An isoleucine at the very end of the chain marks this mostly helical site on the target, an HTH arsR-type domain-containing protein from Candidatus Izimaplasma.

Target sequence: MHDHKHDKLVDIQETVKLFKIFSDYTRLRIIELLYSGEKCVQDIADSLETSQSAISHQLKLLRDMNVVSARKDGKQVIYSLQDNHIKEIFLIGYSHATECKI

Starting 91-residue minibinder: MSPFEELYEYLKEQKGAEYADRVFRNFPVILPEIRKSERAQREFLEFFRVLFEIRRLEESGDASNAAEIARLKREKLRILRRIARILAEQQ

Predicted structure:
């Protein structure tokens, strides 16, 4: 779908999928935490005060949409935001939503 | 003085100490990362300078400001992109 850049309907469908991934409270909290740097599942789960299994499920959804990436570090899996485009989307969206409060 | 100290004083001058405190509380994850880089702090200060100029022009209600408001909104977006890039380099 992404490689059909001249097909406007296909591009918007892929964009819809991406924004649906962002439209979840827990997934946005994970993205927010990863904005400050890479983390393992335990650190994310501890920060969000929820189970590692729930966080692992959310990280799989994020990874499947290329919002996060994973690397192995010994026995741990370390997650980070996929690339600068993801970081820009979050920062712009966060700033826009926060500007109303400031 | 550091750019974050400048930002606090700027916000205090614009809207008072309670406002400045509120701004620094509203970015609990991003601010620690920005604090690590003087370049990012300068960009964040510029972000607020541009934001308040946009608000000032919009509040004037003068339609002749439309082109300048559009220019400032593009600059605000460019500033945010530079901040994101600086923070990515810190990873």
């Amino acid at each position: 779908m992404h490689d059909h850049k001249h097909d406007k309907l296909v591009d918007i469908q892929e964009t819809v999928k991406l924004f649906k991934i962002f439209s979840d409270y827990t997934r946005l909290r994970i993205i927010e935490l990863l904005y400050s740097g890479e983390k393992c599942v335990q650190d994310i789960a501890d920060s969000l005060e929820t189970s590692q299994s729930a966080i692992s499920h959310q990280l799989k959804l994020l990874r499947d949409m290329n919002v996060v990436s994973a690397r192995k570090d010994g026995k741990q899996v370390i997650y980070s935001l996929q690339d600068n485009h993801i970081k820009e989307i979050f920062l712009i969206g966060y700033s826009h939503a926060t500007e109303c409060k400031i | 003085m550091s750019p974050f100290e400048e930002l606090y004083e700027y916000l205090k001058e614009q809207k008072g100490a309670e406002y400045a405190d509120r701004v620094f509380r509203n970015f609990p994850v991003i601010l620690p990362e920005i604090r690590k880089s003087e370049r990012a702090q300068r960009e964040f200060l510029e972000f607020f300078r541009v934001l308040f100029e946009i608000r000032r022009l919009e509040e004037s209600g003068d339609a002749s400001n439309a082109a300048e408001i559009a220019r400032l909104k593009r600059e605000k977006l460019r500033i945010l992109r530079r901040i994101a890039r600086i923070l990515a380099e810190q990873q």

All structures and binding outcomes here are computed rather than measured. Each candidate is compared with its parent, the best design so far. Residues belong to the binder unless marked as the target's.

Problem: Is p.Phe27Leu predicted to be a stronger binder?

Solution: No, a weaker one. Phe27, in helix 2, rests against target Tyr94, Thr98 and Ile102. Leucine yields no reliable pose, perhaps because it cannot span that surface as the ring does.

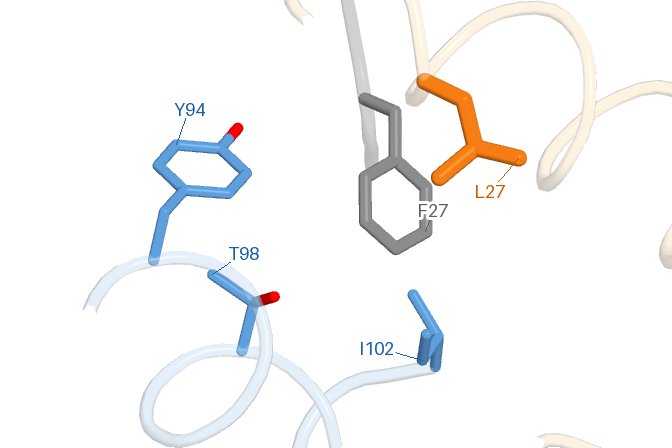
Substitution p.Phe27Leu (old side chain gray, new orange) beside target Tyr94, Thr98 and Ile102 (blue). Each close-up shows one of several predicted models, with close polar atoms joined by dashes; the text counts only contacts that most of the models share.

Problem: Does p.Arg55Lys/p.Ala88Leu improve modelled binding?

Solution: No, it declines. In the parent, Arg55 in helix 3 hydrogen-bonds to the backbone of target Glu99 and Ile102, while Ala88 in helix 4 touches target Lys87. The candidate's placement is uncertain, and neither substitution can be singled out.

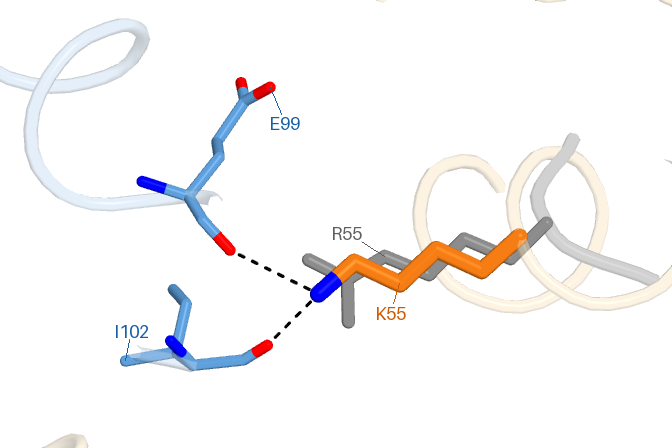
Substitution p.Arg55Lys with target Glu99 and Ile102.

Problem: What would you expect p.Pro28Gly to do to binding?

Solution: Probably strengthen it. Both residues only graze target Tyr94, but Phe27 trades target Tyr94 for Ser95, and Leu51 reaches target Glu99. Removing the rigid proline may let helix 2 settle differently. This candidate becomes the parent.

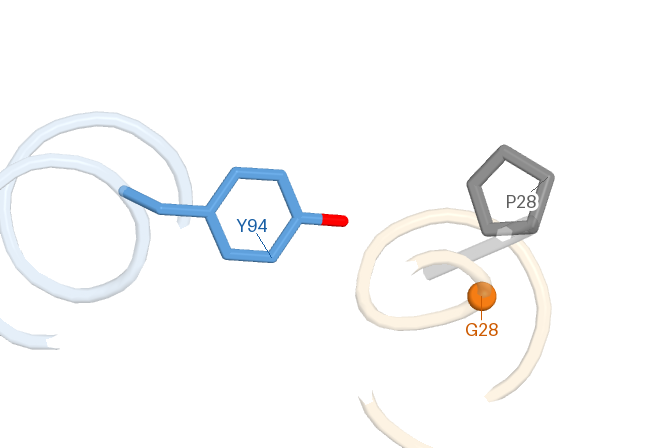
Substitution p.Pro28Gly with target Tyr94.

Problem: Does p.Glu33Gln/p.Leu51Gly reduce predicted affinity?

Solution: Yes, it does. Glu33 only brushes target Ser36, whereas Leu51 lies against target Glu99. No dependable pose emerges. Glycine may cost packing and loosen helix 3, though its effect is not isolated.

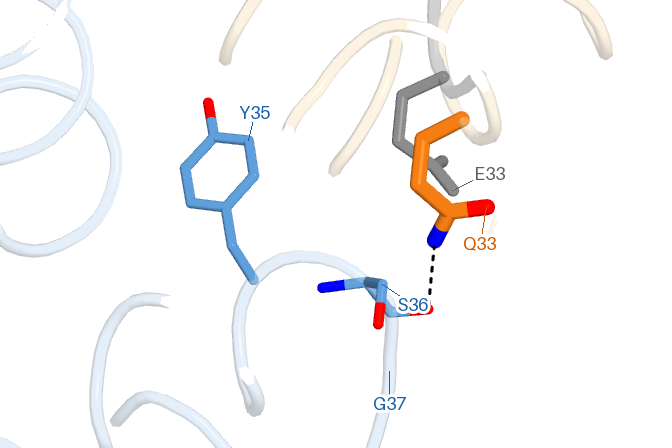
Substitution p.Glu33Gln with target Tyr35, Ser36 and Gly37.

Problem: Would you expect p.Arg55Lys/p.Leu80Thr to destabilise the complex?

Solution: Yes, it is likely destabilised. The pair alters Arg55, which bonds to the target's backbone, and Leu80, which meets target Ser95 from helix 4. Either shorter side chain could explain the unresolved pose.

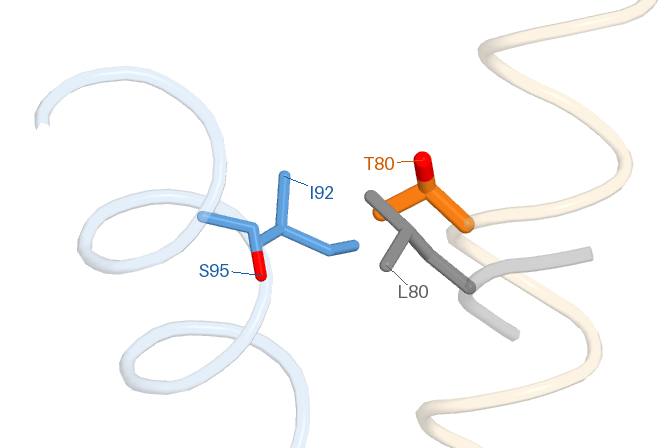
Substitution p.Leu80Thr with target Ile92 and Ser95.

Problem: Is p.Tyr19Ala/p.Phe27Ala/p.Leu77Phe a stronger binder in the model?

Solution: No, it is far weaker. Tyr19 and Phe27 both cover target Ile102, with Tyr19 also bonding to its backbone, and Leu77 touches target Ile92. The candidate has no convincing placement. Losing both rings plausibly uncovers the target's tail, though Phe77 may contribute.

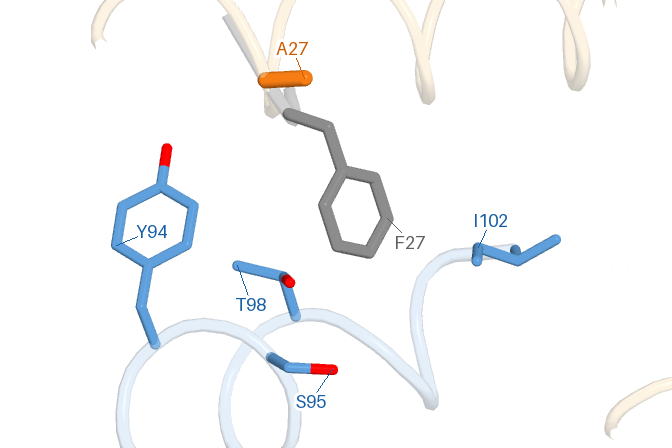
Substitution p.Phe27Ala with target Tyr94, Ser95, Thr98 and Ile102.

Problem: Does p.Arg55Lys alone improve predicted binding over the parent?

Solution: No, it declines. Lysine keeps the backbone bond to target Ile102 but loses that to target Glu99, and Asn26 loses its bond to target Lys101. New contacts with target Tyr35 and Lys87 apparently cannot compensate. Arginine's forked tip probably bridges backbone carbonyls better than a single amine.

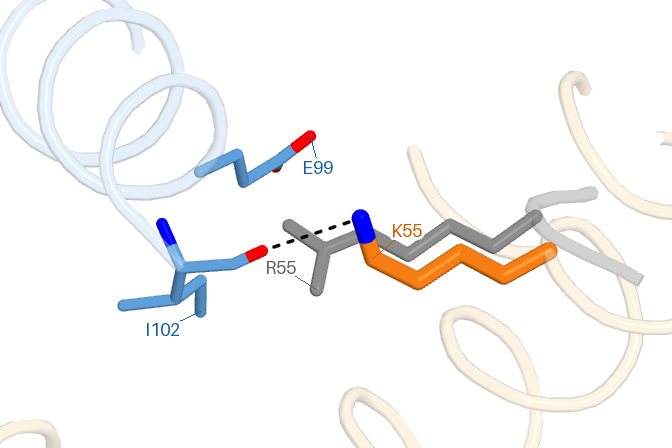
Substitution p.Arg55Lys with target Glu99 and Ile102.

Problem: What is p.Arg55Ile expected to do to binding?

Solution: Probably weaken it. Isoleucine's side chain cannot hydrogen-bond to target Glu99 or Ile102, which may be why no clear pose appears.

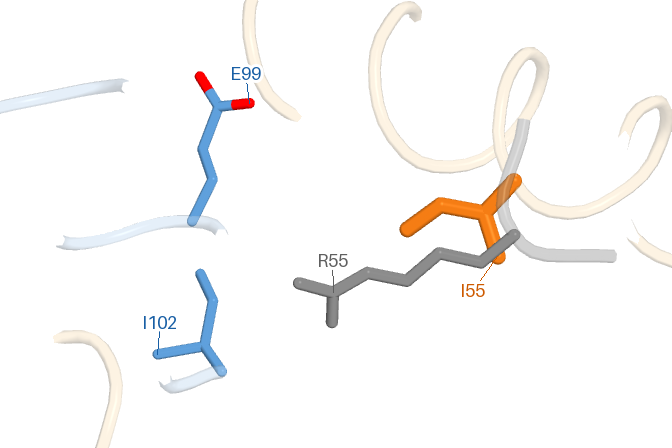
Substitution p.Arg55Ile with target Glu99 and Ile102.

Problem: Does p.Phe27Lys/p.Ile30Val/p.Arg55Lys reduce computed affinity?

Solution: Yes, greatly. Phe27 contacts target Ser95, Thr98 and Ile102, and Ile30 contacts target Tyr35, Leu91 and Tyr94. The new pose is unreliable, but adding charge and trimming nonpolar packing may compound the cost of Lys55.

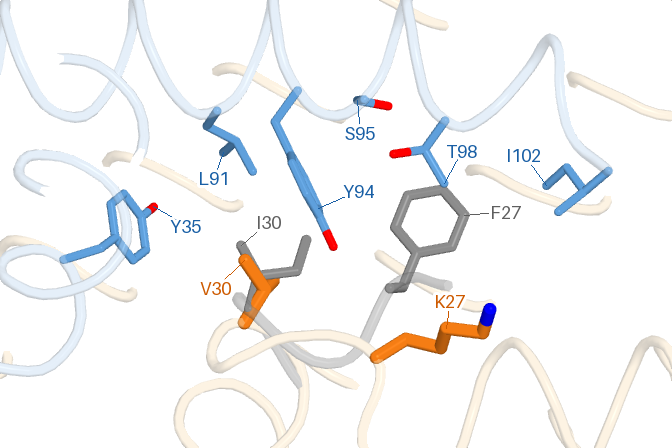
Substitutions p.Phe27Lys/p.Ile30Val, laid onto the parent's pose, with target Tyr35, Leu91, Tyr94, Ser95, Thr98 and Ile102.

Problem: Would you expect p.Leu80Gln to destabilise the complex?

Solution: Yes, that is likely. Leu80 sits against target Ser95, and glutamine leaves the pose undetermined. Together with the threonine candidate, this suggests a preference for a nonpolar side chain here.

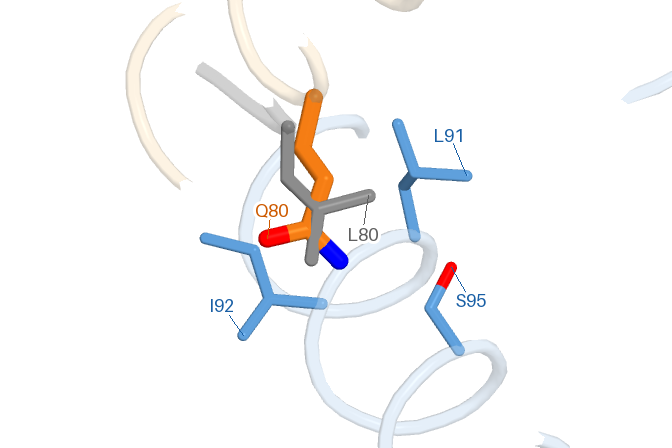
Substitution p.Leu80Gln with target Leu91, Ile92 and Ser95.

Problem: Is p.Arg22Lys/p.Phe48Leu predicted to bind more strongly?

Solution: No, more weakly. Arg22 skims target Lys101, while Phe48 in helix 3 presses on target Ile102. Losing the ring may matter, but paired substitutions and an uncertain pose leave the cause open.

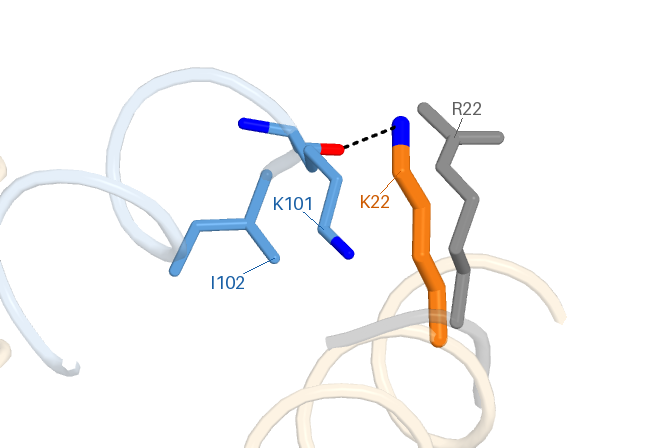
Substitution p.Arg22Lys with target Lys101 and Ile102.

Problem: Does p.Phe27His/p.Glu33Lys/p.Leu87Phe improve modelled binding?

Solution: No, it declines sharply. Glu33 and Leu87 only graze target Ser36 and Tyr35 respectively, whereas Phe27 is well packed. The smaller, more polar histidine is a plausible cause, but it is not isolated and no trustworthy pose results.

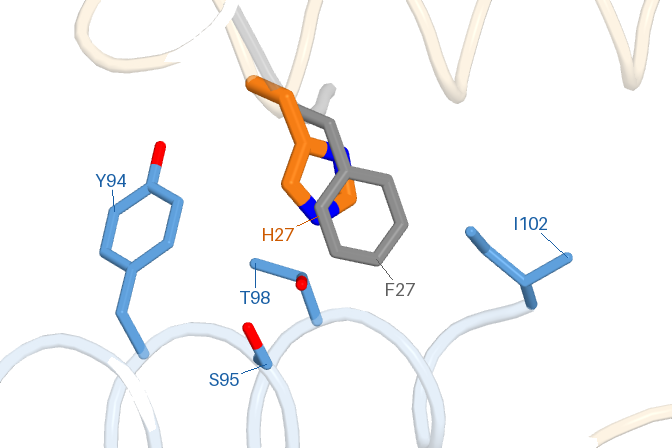
Substitution p.Phe27His with target Tyr94, Ser95, Thr98 and Ile102.

Problem: How would you expect p.Arg55Phe/p.Arg81Lys/p.Leu87Phe to affect binding?

Solution: It probably weakens. Phe55 makes no lasting contact, Lys81 lacks arginine's salt bridge to target Glu88, and Asn26 loses its bond to target Lys101. These losses seem to outweigh Phe87 packing against target Tyr35 and a new backbone bond from Gly28 to target Tyr94.

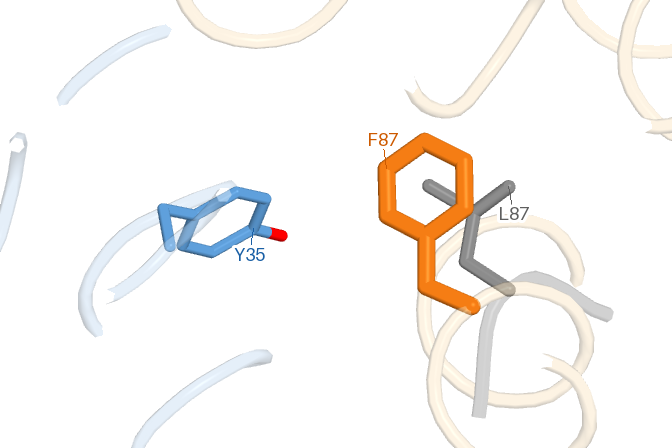
Substitution p.Leu87Phe with target Tyr35.

Problem: Does p.Arg85Phe reduce predicted affinity?

Solution: No, it stays about the same. Arg85 in helix 4 has no persistent contact, and phenylalanine merely brushes target Asn84. Phe27 loses contact with target Ser95 at little apparent cost. The parent is retained.

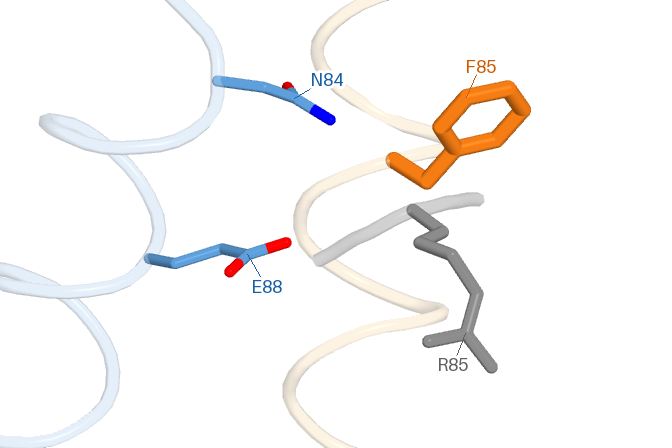
Substitution p.Arg85Phe with target Asn84 and Glu88.

Problem: Would you expect p.Phe47Thr to destabilise the complex?

Solution: Yes, it is likely destabilised. Phe47 in helix 3 leans on target Glu99, which threonine seems too short to reach. Asn26 also loses its bond to target Lys101.

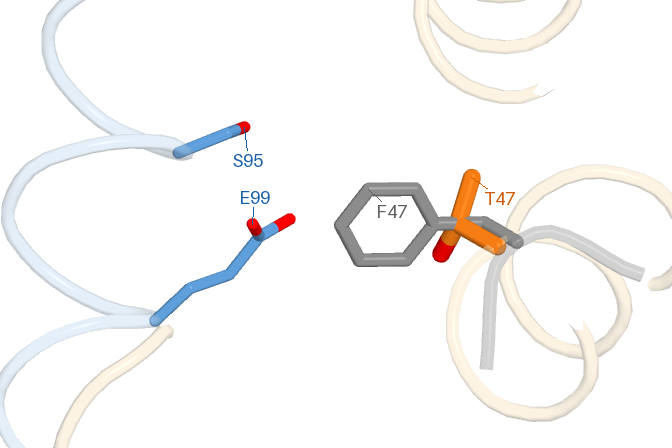
Substitution p.Phe47Thr with target Ser95 and Glu99.

Problem: Is p.Val29Gly/p.Glu33Ala predicted to be a stronger binder?

Solution: Yes, stronger. Gly29 gives up valine's packing against target Glu32, Phe90 and Tyr94 but keeps its backbone bond to that tyrosine. Ala33 nestles against target Tyr35 and Ser36, Lys36 bonds to the backbone of target Ser36, and Leu80 gains target Ile92. Smaller side chains may let helix 2 approach more closely. Both substitutions carry forward.

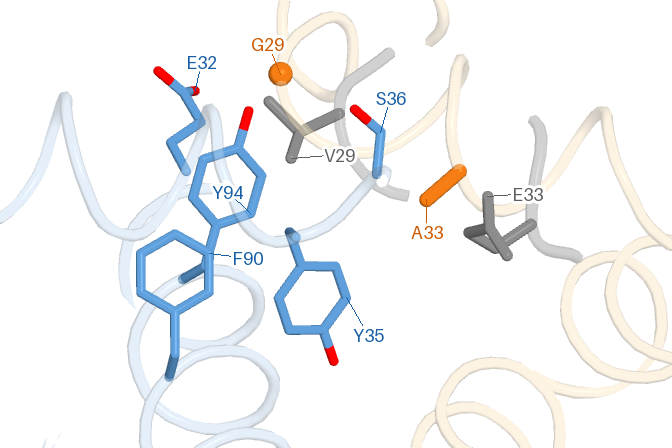
Substitutions p.Val29Gly/p.Glu33Ala with target Glu32, Tyr35, Ser36, Phe90 and Tyr94.

Problem: Does p.Phe47Tyr/p.Phe52Leu/p.Ser60Ala improve computed binding?

Solution: Yes, it improves. Tyr47 keeps the ring against target Glu99 and adds a hydrogen bond to it, although Ile30 loses target Leu91. Positions 52 and 60 have no stable target contact before or after, so the hydroxyl is a plausible but unproven cause. All three carry forward.

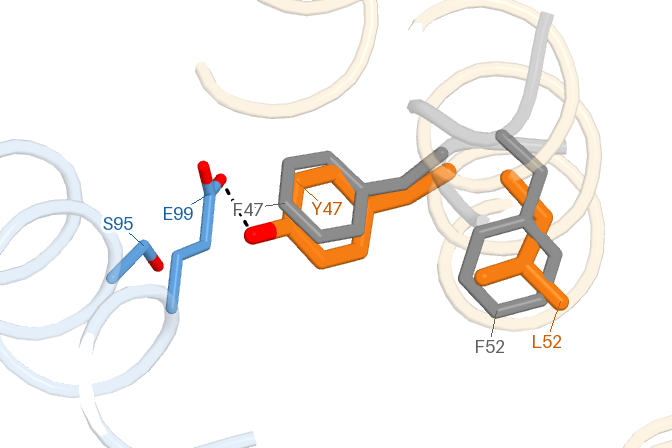
Substitutions p.Phe47Tyr/p.Phe52Leu with target Ser95 and Glu99.

Problem: What would you expect p.Leu87Pro to do to binding?

Solution: Probably strengthen it. Position 87 lets go of target Tyr35, Ala88 leaves target Lys87, and Gln91 loses bonds to target Leu34 and Lys87. Meanwhile, Ile30 gains target Tyr35, Phe90 and Leu91. Proline may reshape the end of helix 4, making room for helix 2. This candidate becomes the parent.

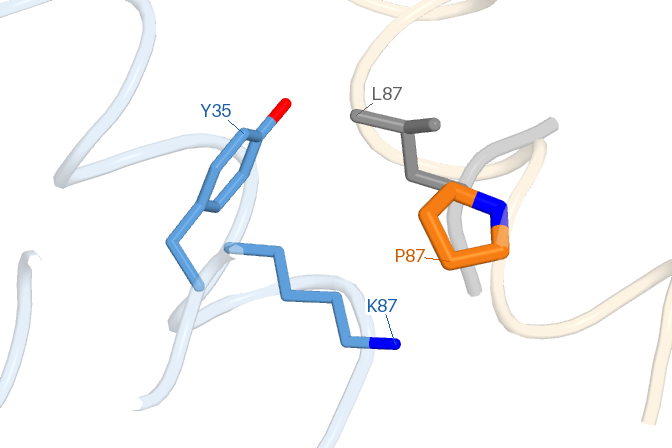
Substitution p.Leu87Pro with target Tyr35 and Lys87.

The best design carries p.Pro28Gly/p.Val29Gly/p.Glu33Ala/p.Phe47Tyr/p.Phe52Leu/p.Ser60Ala/p.Leu87Pro and is predicted to bind far better than the start.

Final sequence: MSPFEELYEYLKEQKGAEYADRVFRNFGGILPAIRKSERAQREFLEYFRVLLEIRRLEEAGDASNAAEIARLKREKLRILRRIARIPAEQQ

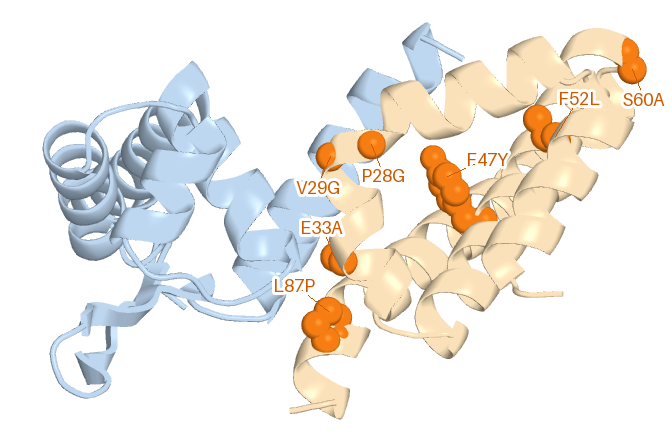
The final complex, with the target pale blue, the binder pale orange and side chains that differ from the start as orange spheres.

The predictions favor surrounding target Ile102 with aromatic and nonpolar side chains: Tyr19, Val23, Phe27 and Phe48. They favor Arg55 to bridge the target's terminal backbone, and a ring at 47, tyrosine in the best design, against target Glu99. Nonpolar Ile30 and Leu80 cover the target helix around Leu91, while Lys76 pairs with target Glu99 and Arg81 with target Glu88. Glycine at 28, small residues at 29 and 33 together, and proline at 87 are also preferred. The predictions argue against replacing Phe27 or Arg55, shrinking position 47, or making position 80 polar.